Client: The target is a bacterial DUF4180 domain-containing protein: MKIKVVKRNNIDVAVVSSDKVLIRDTQSALDFITTVQYETGCNNIALNKEAISDDFFILSSCIAGEILQKFINYRVRFAIYGDFSKYTSNSLKAFMHESNKGNNVYFQSTVSLAINKLSMYDC
The starting minibinder is: SVPPELRKFALPMFRLVRANGSGGIRRQLRNFFRRVMAAALGIDDPAEVDRIMDSLMEEVRAQ

Consultant: All structures and effects on binding here are computed, so treat them as plausible estimates rather than measurements.

Client: What does F32L do? Binder Phe32 rests against the target's Leu68, Phe95, Glu98 and Ser99.

Consultant: This design scores below the start, which stays the baseline. Leu32 still reaches Leu68 and Glu98 but loses Phe95 and Ser99. The larger aromatic ring probably fills this patch better.

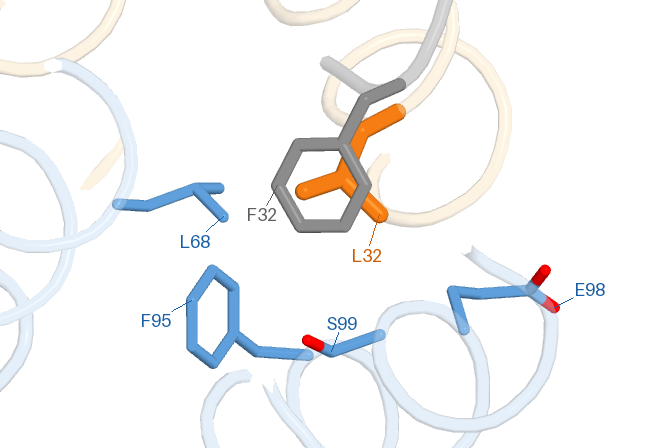
F32L beside target Leu68, Phe95, Glu98 and Ser99, with the old side chain gray, the new one orange and target residues blue. Each close-up shows one of several predicted models, with close polar atoms joined by dashes; some don't hold up in repeat predictions, and the text doesn't count them.

Client: And A39R? Ala39, in the binder's second helix, only grazes target Ala94 and Glu98.

Consultant: Predicted affinity increases, and this becomes the baseline. Arg39 lies against target Ala94 and His97, hydrogen-bonds to His97 and forms a salt bridge with Glu98. Those gains apparently outweigh repulsion from the target's nearby Lys101.

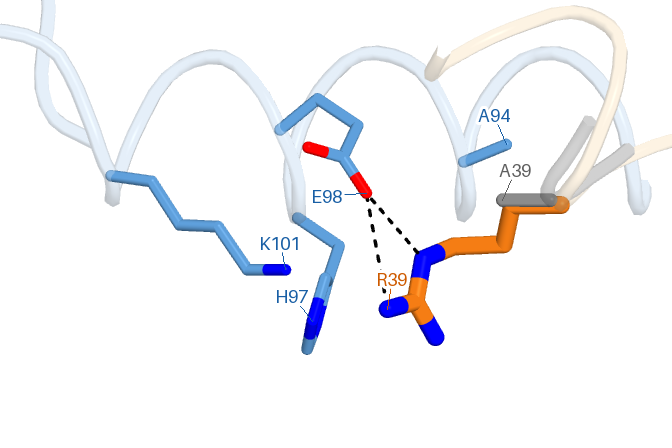
A39R with target Ala94, His97, Glu98 and Lys101.

Client: What about R39D, reversing the charge that pairs with target Glu98?

Consultant: The calculation strongly disfavors it, so Arg39 stays. The binder can no longer be placed reliably, leaving its contacts unknown. A short acidic side chain would presumably repel Glu98.

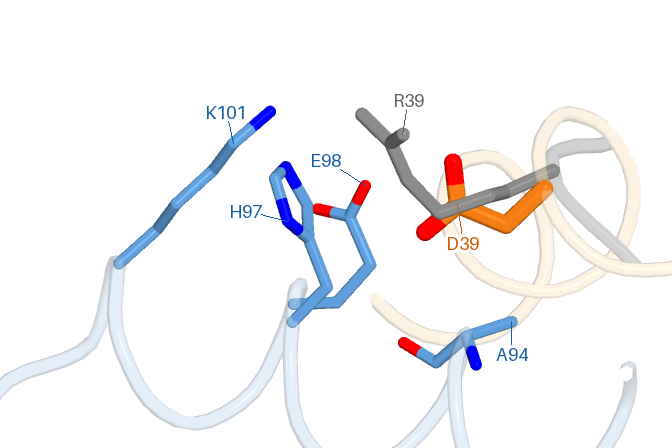
R39D laid onto the baseline's pose, with target Ala94, His97, Glu98 and Lys101.

Client: In the binder's first helix, Met13 touches target Cys62 and Gly65. How does M13R fare?

Consultant: It is a poorer predicted binder. Arg13 keeps Gly65 and hydrogen-bonds to the Cys62 backbone, while binder Asn20 loses its bond to target Gln69. Partly burying a charge may cost more than the new bond returns.

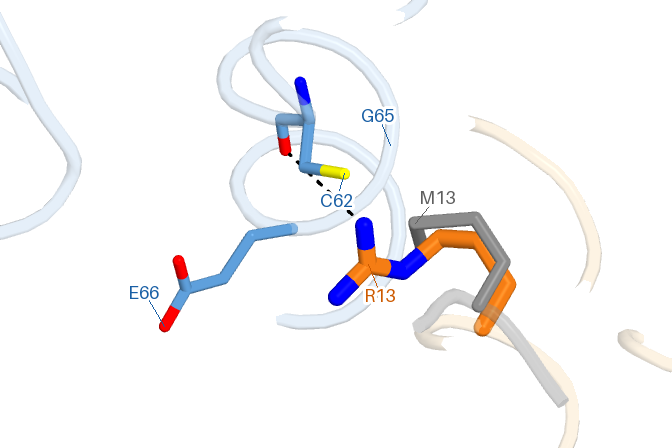
M13R near target Cys62, Gly65 and Glu66.

Client: L29G removes a second-helix side chain that leans on target Gln69. What happens?

Consultant: Predicted affinity decreases sharply, and no dependable binding arrangement emerges. Glycine offers no side chain for packing and tends to destabilize helices, so both the interface and the fold may suffer.

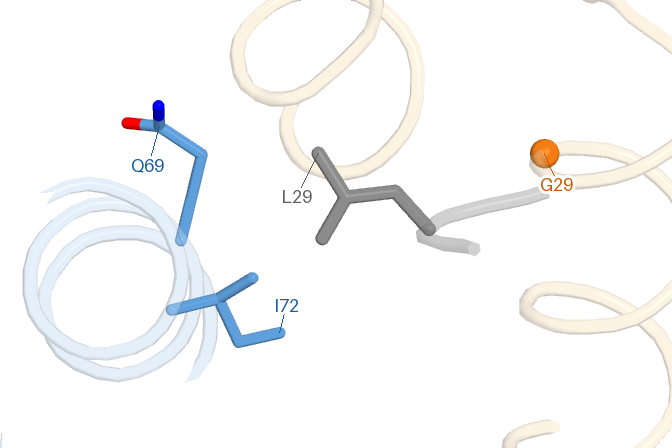
L29G superimposed on the baseline's pose, with target Gln69 and Ile72.

Client: What of P12N? Binder Pro12 sits within the first helix, against target Cys62.

Consultant: It is predicted to bind better and joins A39R in the baseline. Asn12 still touches Cys62, while binder Glu5 gains contact with target Leu59 and Ser60, including a hydrogen bond to the Leu59 backbone. Proline distorts helices, so removing it may let this one settle more closely.

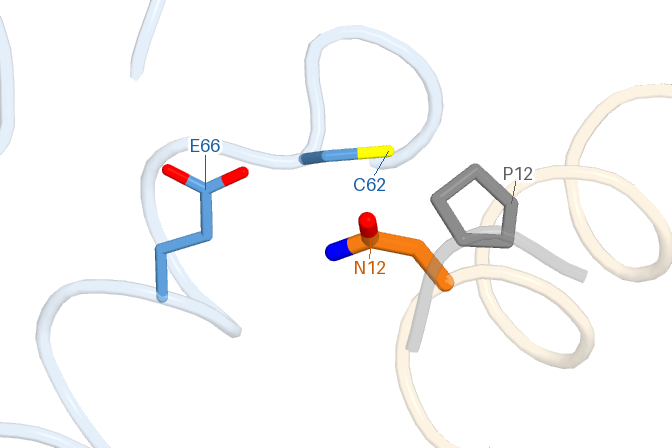
P12N with target Cys62 and Glu66.

Client: Back at binder Leu29, which contacts target Gln69, how does L29Y compare?

Consultant: It scores below the baseline. Tyr29 keeps Gln69, bonds to its backbone and reaches target Ile72, but binder Leu16 loses touch with Gln69. Together with the glycine result, this suggests that a medium-sized hydrophobic side chain fits best.

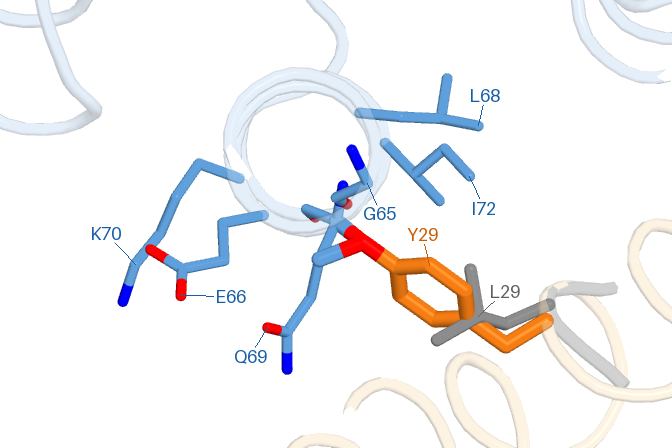
L29Y among target Gly65, Glu66, Leu68, Gln69, Lys70 and Ile72.

Client: And E5I? Binder Glu5 touches target Leu59 and Ser60, and hydrogen-bonds to Ser89 and the Leu59 backbone.

Consultant: That design is predicted to bind far worse. Ile5 retains only the Ser60 contact. Its side chain cannot form hydrogen bonds, which probably anchor this end of the first helix.

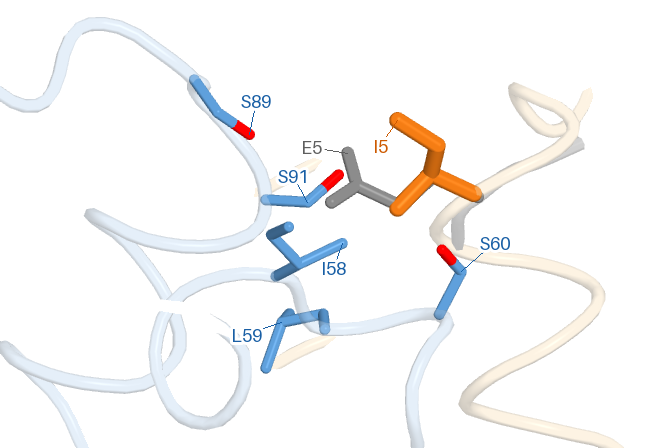
E5I with target Ile58, Leu59, Ser60, Ser89 and Ser91.

Client: One turn along, binder Phe9 nestles against target Leu59 and Phe95. What does F9D give?

Consultant: A much poorer predicted binder. Asp9 touches target Leu59 and Ser91 and bonds to Ser91 and the Ser60 backbone, but loses Phe95. Binder Glu5 also lets go of Leu59 and Ser60. New polar bonds seem a poor substitute for hydrophobic packing here.

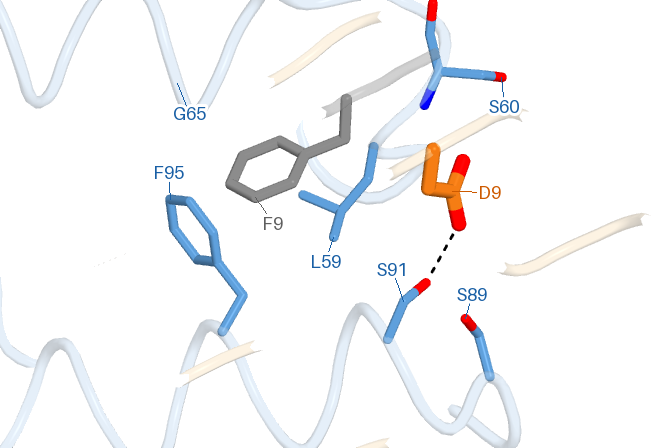
F9D beside target Leu59, Ser60, Ser91 and Phe95.

Client: How about L16R? Binder Leu16, further along the first helix, lies across target Glu66 and Gln69.

Consultant: Predicted affinity is essentially unchanged, so Leu16 stays. Arg16 forms a salt bridge with Glu66 but leaves Gln69, as does the hydrogen bond from binder Asn20. The gains and losses may cancel.

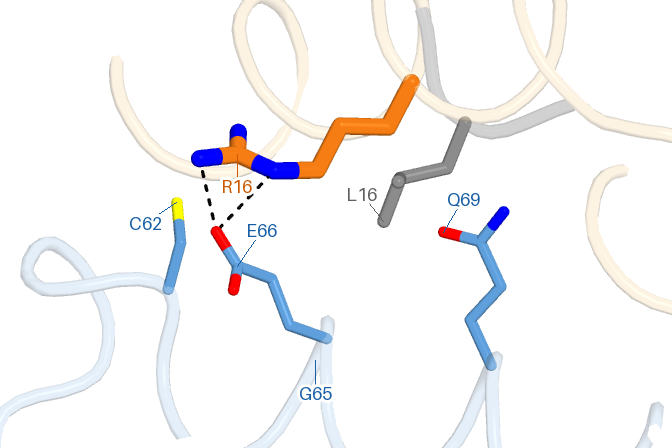
L16R with target Cys62, Gly65, Glu66 and Gln69.

Client: Binder Leu11, in the same helix, has no consistent contact with the target. Does L11K matter?

Consultant: It scores about level with the baseline and is not kept. Lys11 finds no lasting partner either, probably because this position points away from the interface.

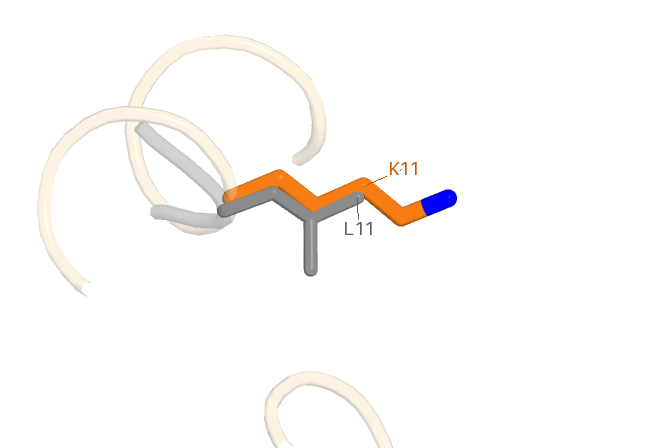
L11K, with no target residue near enough to draw.

Client: What if L16S shortens the binder leucine that spans target Glu66 and Gln69?

Consultant: The calculation has no real preference, and the baseline stands. Ser16 trades that packing for a hydrogen bond to Gln69, while binder Gln28 loses target Ile72. With leucine, arginine and serine faring alike, the position appears tolerant.

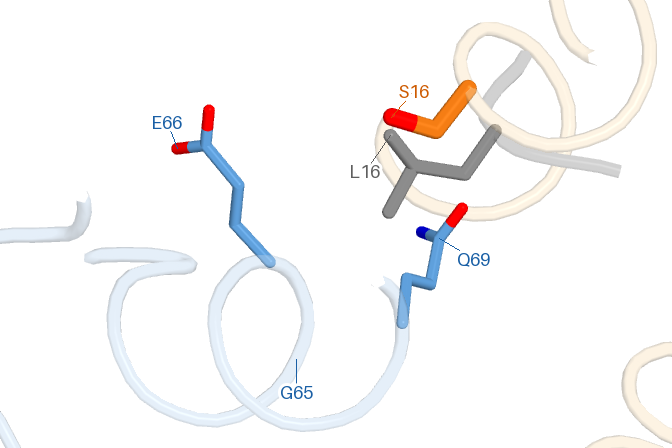
L16S near target Gly65, Glu66 and Gln69.

Client: F9I puts a branched side chain where the ring meets target Leu59 and Phe95. What is the result?

Consultant: Predicted affinity decreases. Ile9 keeps both contacts and adds target Gly65, but binder Glu5 loses its bond to the Leu59 backbone, and binder Leu16 and Asn20 lose target Gln69. The penalty is milder than with aspartate, suggesting that hydrophobicity helps and the ring's shape matters too.

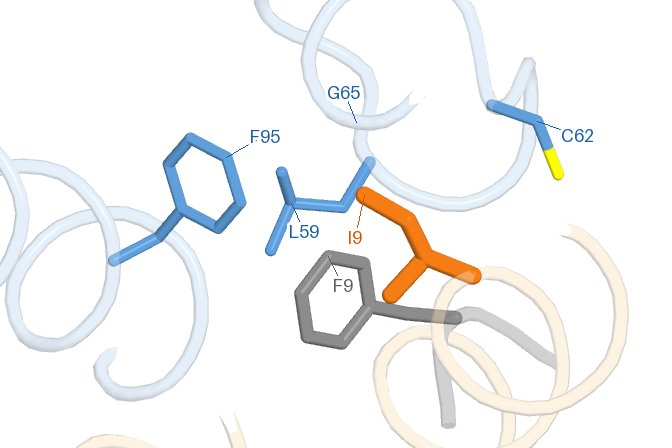
F9I with target Leu59, Cys62, Gly65 and Phe95.

Client: And R39I, replacing the arginine that engages target Ala94, His97 and Glu98?

Consultant: It is disfavored by the calculation. Ile39 touches Ala94 and Glu98, without the salt bridge or the His97 hydrogen bond. Set against alanine, aspartate and isoleucine, arginine likely benefits from both its reach and its positive charge.

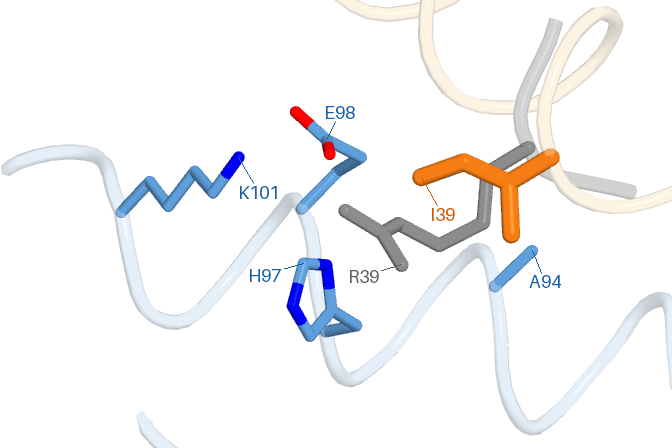
R39I beside target Ala94, His97, Glu98 and Lys101.

Client: Binder Leu6, early in the first helix, rests on target Ser91. How does L6S do?

Consultant: It scores far below the baseline. Ser6 hydrogen-bonds to Ser91, but neighboring Glu5 loses its hold on target Leu59 and Ser60. Leucine's bulk may keep this end of the helix in position.

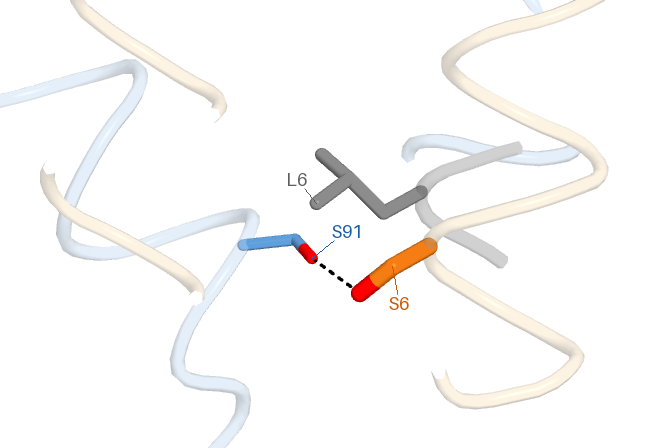
L6S with target Ser91.

Client: What about Q28I? In the binder's second helix, Gln28 touches target Ile72 and hydrogen-bonds to Asn104.

Consultant: It is predicted to bind about equally well, and Gln28 is retained. Ile28 keeps the Ile72 contact without the Asn104 bond, so that bond probably contributes little.

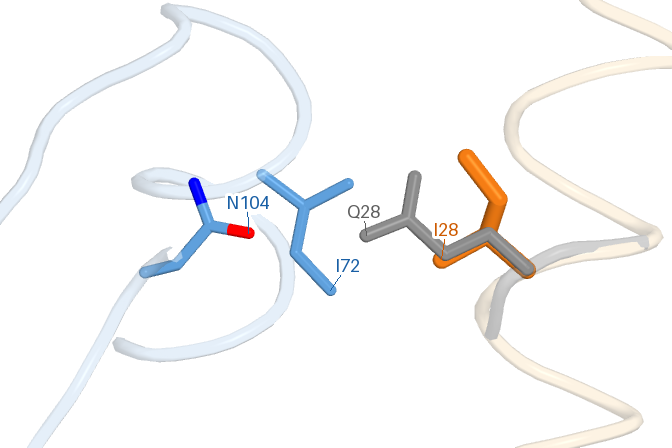
Q28I with target Ile72 and Asn104.

Client: Binder Phe33, also in the second helix, makes no persistent target contact. What does F33L do?

Consultant: This design is a better predicted binder and becomes the baseline. Leu33 has no regular target contact either, and binder Asn20 loses its bond to target Gln69, so the contacts don't explain the gain. A change in the binder's internal packing is one possibility.

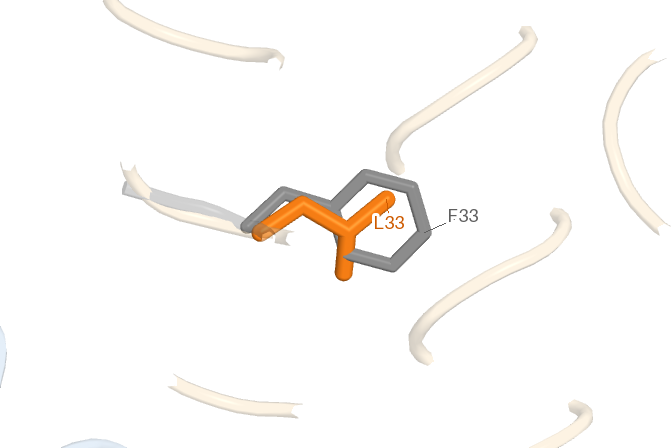
F33L, with no target residue close enough to show.

Client: Which design comes out best overall?

Consultant: The one combining P12N, F33L and A39R, which is predicted to bind far better than the start, with a confidently modelled interface: SVPPELRKFALNMFRLVRANGSGGIRRQLRNFLRRVMARALGIDDPAEVDRIMDSLMEEVRAQ

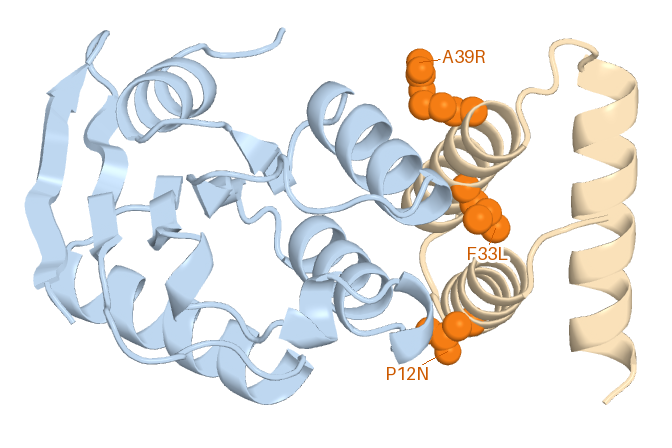
The whole final complex, with the target pale blue, the binder pale orange and the side chains that differ from the start as orange spheres.

Client: So what does this target want from a binder?

Consultant: The predictions favor aromatic rings at binder positions 9 and 32, covering the target's hydrophobic Leu59, Leu68 and Phe95. They also favor polar anchors on either side: Glu5 bonding to target Ser89 and the Leu59 backbone, and a long, positive Arg39 reaching target His97 and Glu98. Leucine is preferred at binder positions 6 and 29, and methionine over arginine at 13. Asparagine is favored over proline at 12, and leucine over phenylalanine at 33, perhaps through the binder's own shape. Positions 11, 16 and 28 tolerate the mutations tried.

The calculation disfavors an acid facing target Glu98, a hydrophobic replacement for binder Glu5, small polar residues at 6 or 9, smaller aliphatic substitutes for the rings at 9 and 32, and glycine or tyrosine at 29. An added hydrogen bond is not enough by itself: several designs gain one yet are predicted to bind worse, while giving up contacts elsewhere.